Fitting a minibinder to the tRNA methyltransferase TrmO

This site on TrmO, the tRNA (N6-threonylcarbamoyladenosine(37)-N6)-methyltransferase, mixes oily side chains with acidic and basic ones across strands and loops. A binder has to cover the nonpolar groups while finding partners for the charges, and can hardly approach one charge without nearing its opposite.

The target sequence: MIDDRNAVVLRPIGFIRSPFSDPAGMPIQPLGARGVRGAVEVLPEFFNGLADLEGFSRVILIYHFDRSEGFALRVVPFLDNCERGVFATRAPRRPNPIGLSVVRLLGVDGCRLSIEDVDILDGTPVLDIKPYVPSFDAYPDERNGWFGSRSTDAGTARADDRFSRATDRTEG

The starting binder, a helical protein of 76 residues: DDEEEADEHGTGPQAVQRRVARPNARYGLRQFHRAGRSDAEFEAAFRARYLDVFAEYLSPEEFDRVLQRVLRKYAR

Backbone model:
């Protein structure tokens, strides 16, 4: 139990199944994971929360980069040669190492969600699941910041060791 | 072990629930280690929190085997 009066305590609701056991070689953005299949395996105590989820074709997964340690407030993102503030990036080494991925939902069977477009390590703890609703989640005509000059490479790029290897290899 | 190995790859409800207990225990142990807490404290806390959660899917003996497998592999 962490005894930090200012802390927010979160617990996993489930765990990712994916073909990625090693951070090296992972896609850096959801588009690079197109077609990759996996699952979310939800703890039995949360089964009733999955009702009606199957009606959505995509879901938002909020998860913990639990292999990430420490953080930097400035980072050189993949596909960039400039330092950026960490909150203008999706880098895992951030003050609270929380990830967000939007994945295709293929089906729900008991406590198992079959998913596609998976860009998450196997065994990653899931903190929350939300439906993706394009009518209020998508804003395609907005500015993309520094991503605008780099977006064409994201579909084929893979994560290198800058974001993951140093934090993952302490255990083994 | 062969029956346990087959269950690790199955997609039926029992196999899924048995399988999810292991990464849950592994995650919990990692959090206890980060907090500087002992393996014995983790074991007691994990049983208190999750034994009943998994009771429909894991006998007490099966639950214990999951917990001991994680402790053998990742203990400090």
């Amino acid at each position: 139990m962490i005894d930090d009066r200012n802390a927010v305590v979160l617990r996993p609701i489930g765990f990712i199944r994916s073909p990625f056991s090693d951070p090296a070689g992972m896609p850096i953005q959801p588009l690079g994971a197109r077609g990759v299949r996996g699952a979310v395996e939800v703890l039995p105590e949360f089964f009733n929360g999955l009702a009606d989820l199957e009606g959505f074709s995509r879901v938002i997964l909020i998860y913990h980069f639990d292999r990430s340690e420490g953080f930097a407030l400035r980072v050189v993102p993949f596909l960039d040669n400039c330092e950026r503030g960490v909150f203008a990036t999706r880098a895992p080494r951030r003050p609270n190492p929380i990830g967000l991925s939007v994945v295709r939902l293929l089906g729900v069977d008991g406590c198992r969600l079959s998913i596609e477009d998976v860009d998450i390590l196997d065994g990653t703890p899931v903190l929350d699941i939300k439906p993706y609703v394009p009518s209020f989640d998508a804003y395609p005509d907005e500015r993309n910041g520094w991503f605008g000059s780099r977006s064409t490479d994201a579909g084929t790029a893979r994560a290198d060791d800058r974001f993951s290897r140093a934090t993952d290899r302490t255990e083994g | 072990d062969d029956e346990e190995e087959a269950d690790e790859h199955g997609t039926g409800p029992q196999a899924v629930q048995r399988r999810v207990a292991r990464p849950n225990a592994r995650y919990g142990l990692r959090q206890f280690h980060r907090a500087g807490r002992s393996d014995a404290e983790f074991e007691a806390a994990f049983r208190a929190r999750y034994l009943d959660v998994f009771a429909e899917y894991l006998s007490p003996e099966e639950f214990d085997r999951v917990l001991q497998r994680v402790l053998r592999k990742y203990a400090r």

Every structure and binding outcome here is a computer prediction, and none is measured. Mutations are always in the binder, and each mutant is compared with the parent, the best design up to that point.

Does R19Y + P23L make this a better binder in the model?

Prediction: No, it is about the same, and the parent stays. In the binder's second helix, R19 forms a salt bridge with target E41 while lying near the like charges of target R17 and R112. Tyrosine gives up both attraction and repulsion and rests against R17. Leucine at 23 keeps proline's contact with target F15 and adds G123, but binder V20 loses target F15 and L43. Gains and losses may cancel.

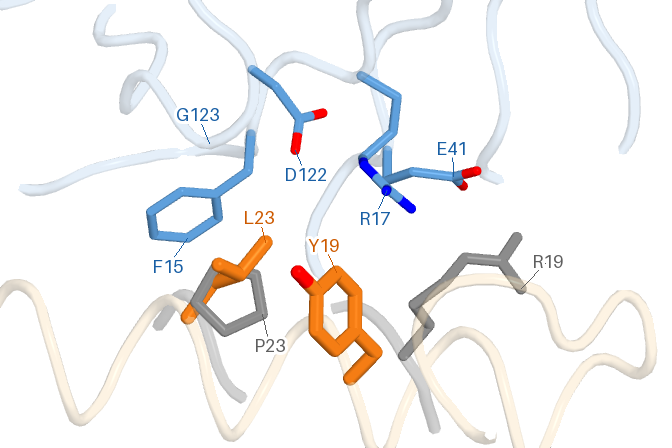
R19Y + P23L near target F15, R17, E41, D122 and G123, with old side chains gray, new ones orange and target residues blue. Each close-up shows one of several predicted models, with close polar atoms joined by dashes; the text goes by what most predictions agree on, which may be fewer bonds.

Up, down or flat: predicted binding after F32W + Y57V?

Prediction: Down, so neither mutation is kept. Binder F32, in the second helix, has no lasting contact with the target, while Y57, in a loop, lies against target P44. The mutant has no reliable bound pose to inspect. A bulky tryptophan might disturb the fold, or a short valine might uncover P44, but the pair cannot tell us which.

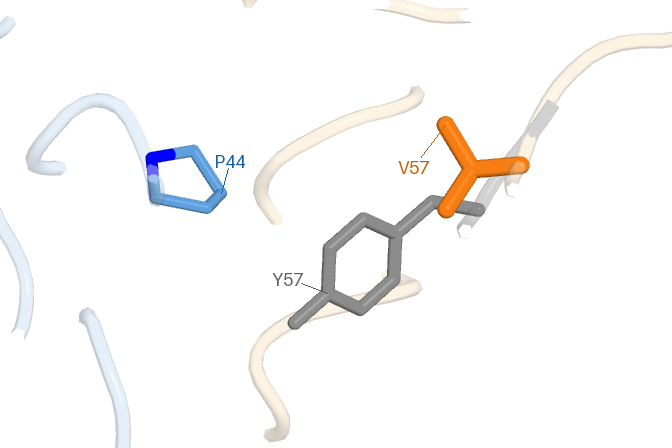
Y57V beside target P44.

If the R30H mutant were made, would it be expected to lose grip on the target?

Prediction: Yes, its grip would loosen greatly, and the parent stays. Binder R30 reaches from the second helix to form a salt bridge with target D66, despite the nearby positive charge of target R67. With histidine, the model cannot place the binder with confidence. Histidine is shorter and mostly neutral, so losing that bridge is the likely cause.

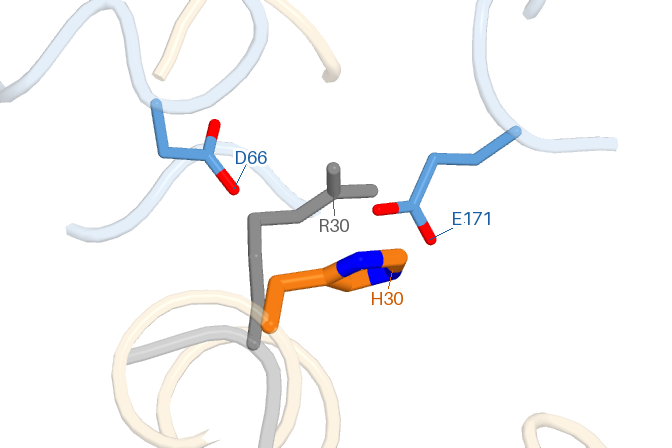
R30H laid onto the parent's pose, with target D66 and E171.

Does N24L + D52P leave predicted binding unchanged?

Prediction: No, binding goes up, and this mutant becomes the parent. Position 24, in the second helix, touches target F15 and L43 both before and after, but now offers them hydrocarbon in place of a polar amide. Position 52, in the third helix, makes no stable target contact as either residue. Elsewhere, binder R34 gains a salt bridge with target E69, while binder Q17 and V20 lose target C111 and F15, respectively. Leucine is a plausible source of the gain, though this pair alone cannot establish that.

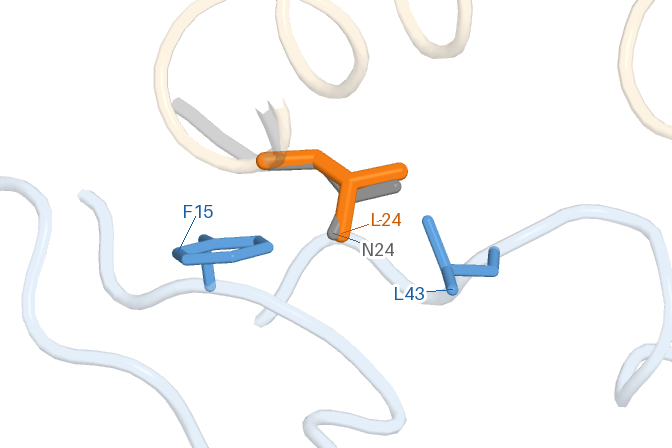
N24L against target F15 and L43.

Does the reversal L24N make a better binder in the model?

Prediction: No, a far worse one, so leucine stays. With asparagine facing target F15 and L43 again and binder P52 still present, no dependable pose emerges. This points to leucine as the useful half of the previous pair, probably because a buried amide gives up water without gaining hydrogen bonds from nonpolar neighbors.

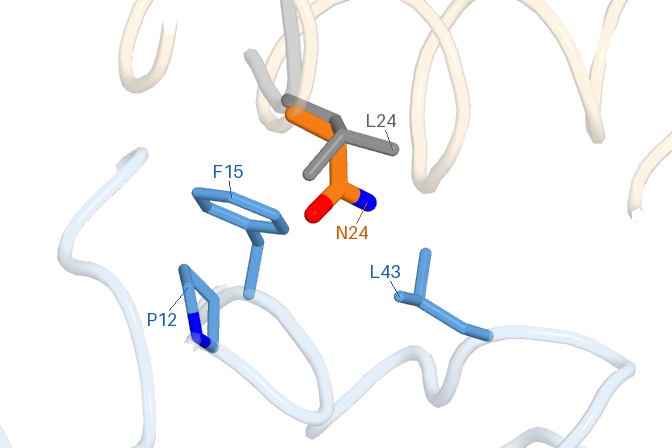
L24N laid onto the parent's pose, with target P12, F15 and L43.

Up, down or flat: predicted binding after Y50L?

Prediction: Far down, and the parent stays. Binder Y50, in the third helix, only grazes target L43 and E45, yet the leucine mutant has no convincing bound arrangement. Such light contacts do not explain the drop. The ring may help hold the binder's own helices in position.

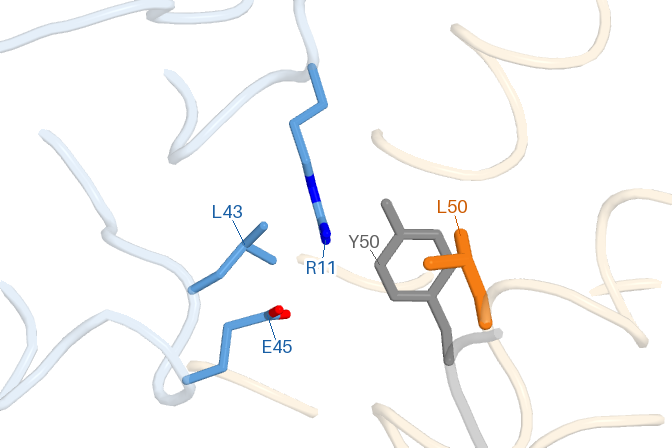
Y50L near target R11, L43 and E45.

Would the L24I mutant be expected to lose grip?

Prediction: Yes, its grip would loosen, so L24 remains. Isoleucine still touches target F15 and L43 and reaches P12 as well, so touching more residues is no guarantee of improvement. It is as oily as leucine but branches next to the backbone, which may suit both the helix and this patch less well.

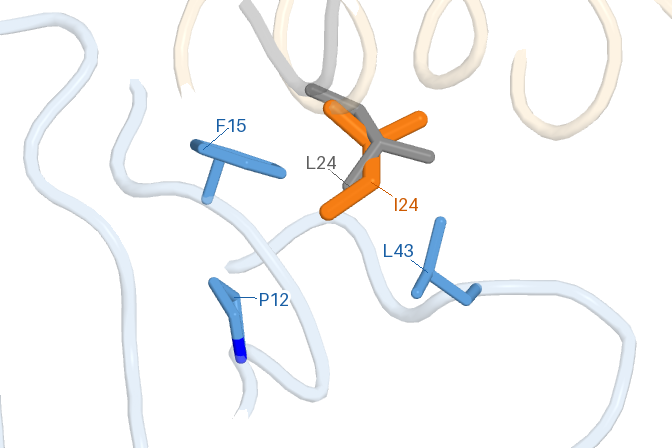
L24I among target P12, F15 and L43.

Does R19K leave predicted binding unchanged?

Prediction: No, binding goes down, and arginine stays. Lysine still touches target E41 but no longer forms the salt bridge, and it remains near the positive target R112, though clear of R17. It may pay for a charge without the reward of pairing it. The earlier tyrosine also lacked the bridge, but was uncharged and came with P23L.

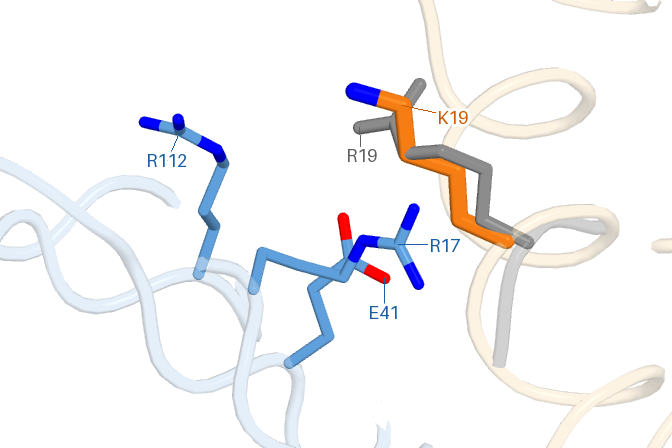
R19K with target R17, E41 and R112.

Does F54Y make a better binder in the model?

Prediction: No, a worse one, and it is dropped. Either ring, projecting from the third helix, lies against target P44, while the mutant loses a contact between binder T11 and target R112. The added hydroxyl may be awkward in a nonpolar spot and shift the binder, but the contacts leave the cause open.

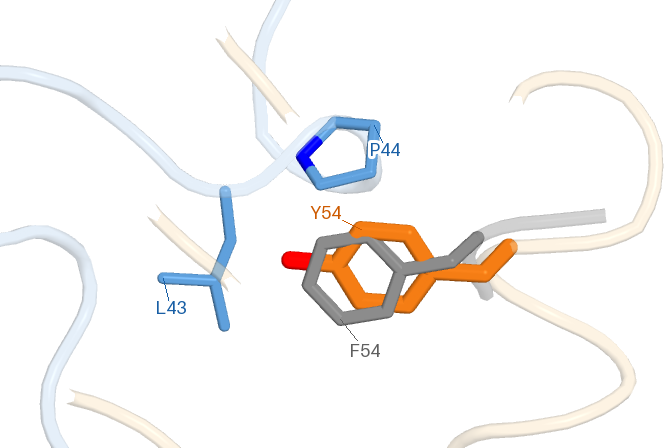
F54Y beside target L43 and P44.

Up, down or flat: predicted binding after V66I?

Prediction: Up, and this is the new parent. Binder position 66 sits in the fourth helix, with no persistent target contact before or after, so the interface offers no explanation. The extra carbon might fill space within the binder and steady its fold.

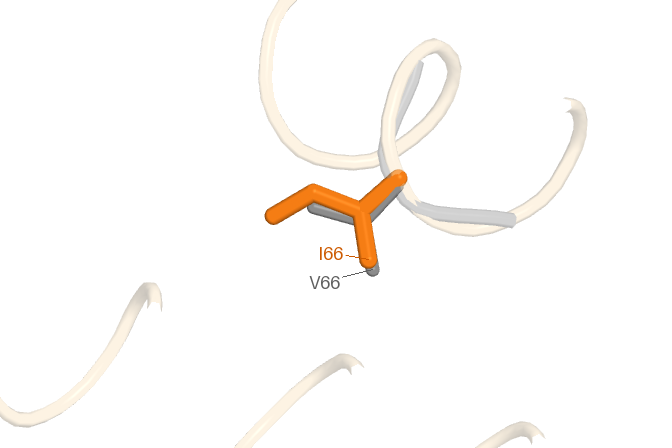
V66I, with no target residue close enough to be drawn.

If A44R were made, would the binder be expected to lose grip?

Prediction: No, its grip stays about the same, and the mutation is not kept. Neither alanine nor arginine at this position in the binder's third helix engages the target. The new charge presumably finds room in solvent.

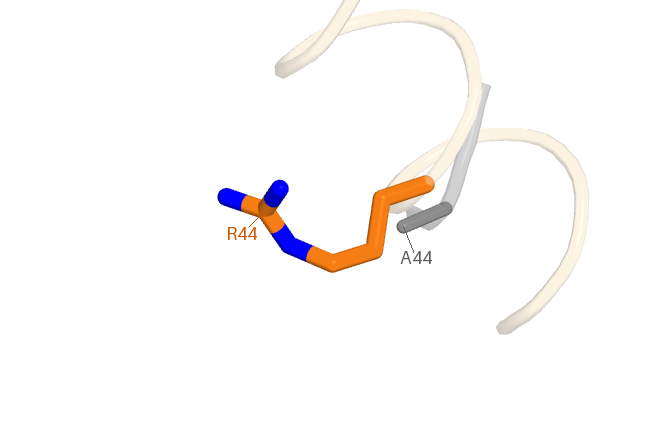
A44R, with no target residue near enough to show.

Does Q17V leave predicted binding unchanged?

Prediction: No, binding goes down, so glutamine stays. In this parent, binder Q17, in the second helix, hydrogen-bonds to the backbone of target V42 and touches P44. Valine keeps the P44 contact, but its side chain cannot make that bond. New contacts from binder V16 to target C111 and from binder V20 to target F15 apparently fail to compensate.

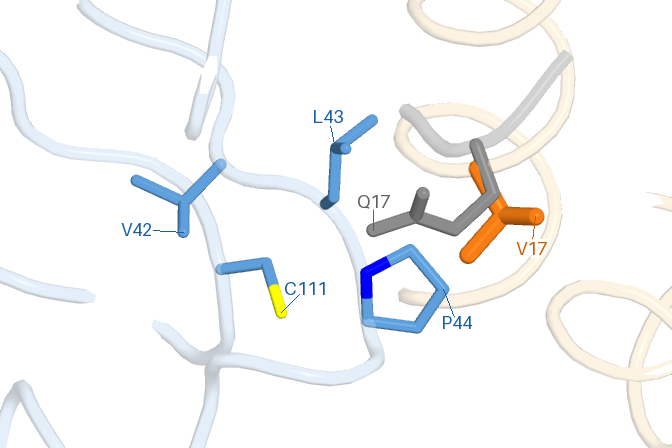
Q17V near target V42, L43, P44 and C111.

Does L24I + V53I make a better binder in the model?

Prediction: No, a far worse one, and both are discarded. Binder I24 again touches target P12, F15 and L43. In the third helix, binder V53 touches target P44 and E45, whereas isoleucine retains only E45. L24I alone did less harm in the previous parent, suggesting that the larger side chain at 53 adds a penalty, though V53I is not tested alone.

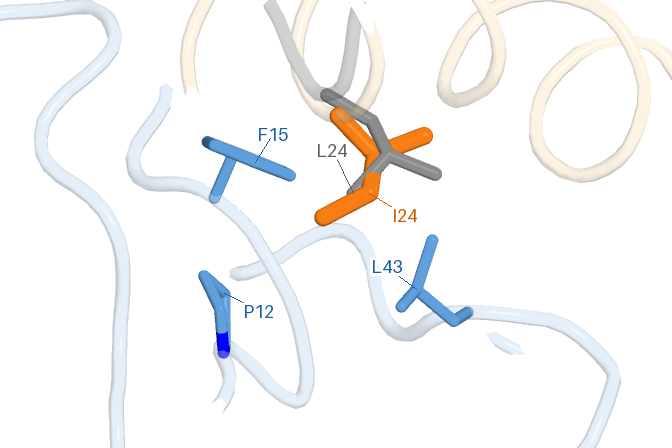
L24I with target P12, F15 and L43.

Up, down or flat: predicted binding after P23A?

Prediction: Up, and this mutant takes over as parent. Alanine touches target F15, just as proline does. The gain may come from the backbone: proline lacks the amide hydrogen a helix uses for bonding, and alanine restores it. Leucine would restore it too, but its bulk or the accompanying R19Y may have masked any benefit in the first mutant.

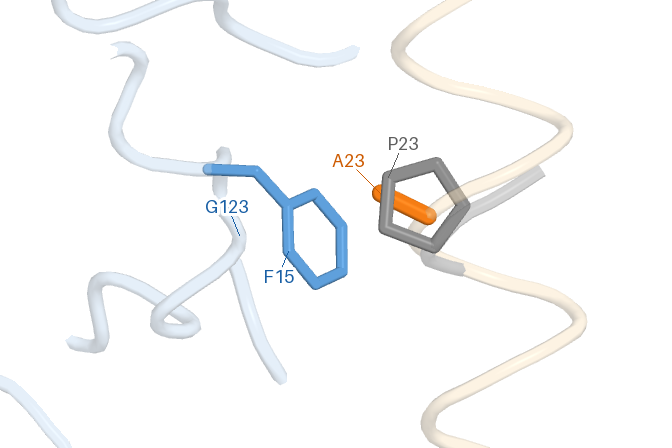
P23A near target F15 and G123.

Would the Y57F mutant be expected to lose grip?

Prediction: No, its grip is much the same, and the parent stays. The ring in this binder loop lies against target P44 with or without its hydroxyl, which therefore seems dispensable. Binder R30 is no longer close to target R67, but easing that repulsion brings no clear gain.

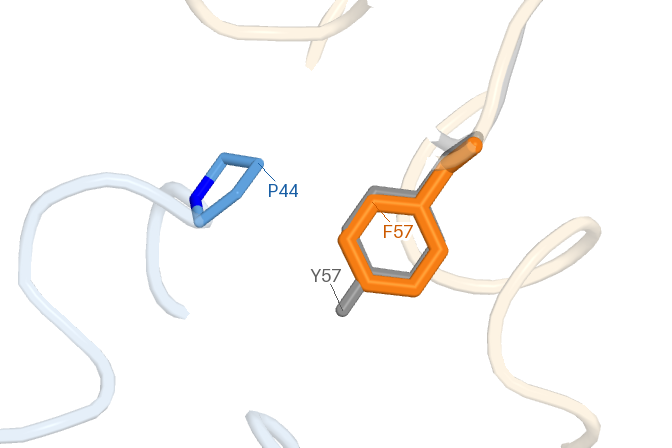
Y57F against target P44.

Does V20R leave predicted binding unchanged?

Prediction: No, binding falls sharply, and valine stays. Binder V20 nestles against target E41 and L43 from the second helix, and the arginine mutant has no trustworthy pose. Pairing with E41 might look attractive, but a long, charged side chain probably cannot fit the space that valine fills.

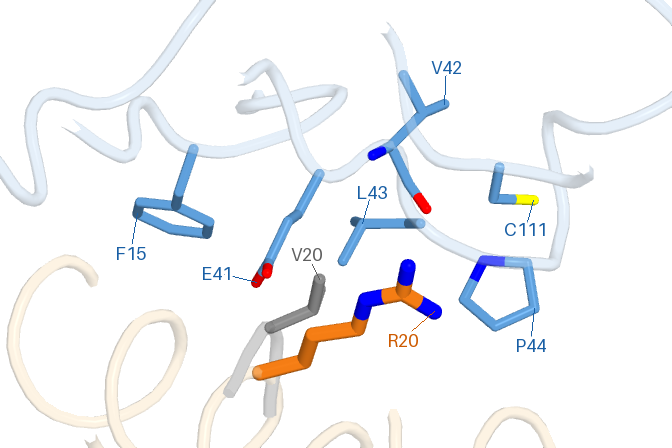
V20R with target F15, E41, V42, L43, P44 and C111.

Does Y57I make a better binder in the model?

Prediction: No, it is about the same, so tyrosine stays. Isoleucine only brushes target P44, so close packing from this loop appears unnecessary. That casts suspicion on F32W in the earlier F32W + Y57V mutant, although neither of those mutations is tested alone.

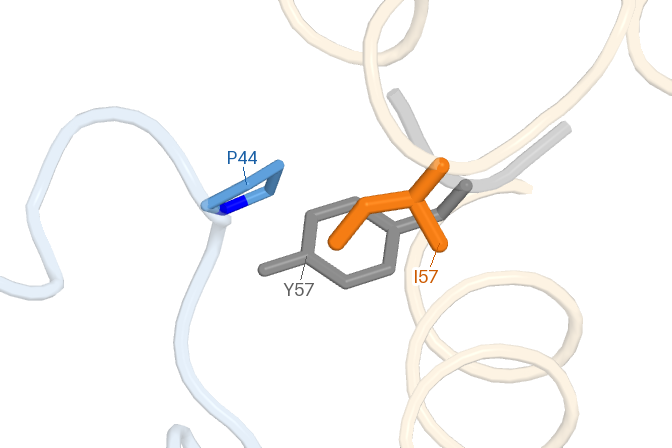
Y57I near target P44.

The best design overall carries P23A + N24L + D52P + V66I. It is predicted to bind far better than the starting design, with a confidently modelled interface.

Its sequence: DDEEEADEHGTGPQAVQRRVARALARYGLRQFHRAGRSDAEFEAAFRARYLPVFAEYLSPEEFDRILQRVLRKYAR

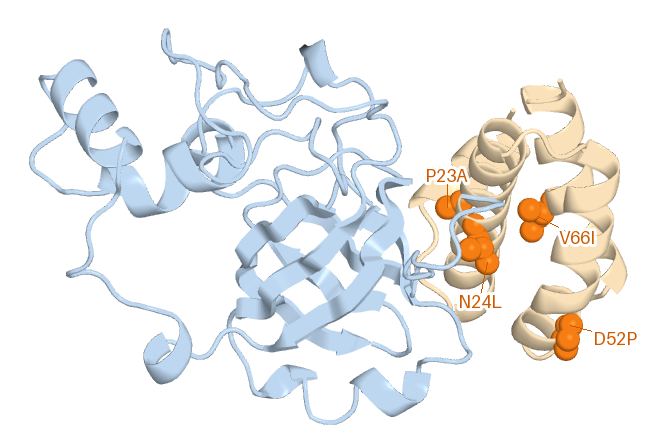
The final complex, with the target pale blue, the binder pale orange and the side chains that differ from the start shown as orange spheres.

What does this target want from a binder?

The predictions favor a helix that lays well-fitted nonpolar side chains over target P12, F15 and L43: leucine at binder position 24, alanine at 23 and compact valine at 20. Binder Y27 also covers P12 and F15 and hydrogen-bonds to target H64, though it is never varied. Around this center they favor specific polar partners: arginine at 30 for target D66, arginine over lysine at 19 for target E41, and glutamine at 17 for the backbone of target V42.

Against target P44, the predictions favor keeping binder V53 and F54, while position 57 accepts tyrosine, phenylalanine or isoleucine. They also favor binder Y50 and I66, which make little or no target contact and may support the fold. The choices they disfavor are asparagine or isoleucine at 24, proline at 23, arginine at 20, histidine at 30, valine at 17, leucine at 50 and an added hydroxyl at 54.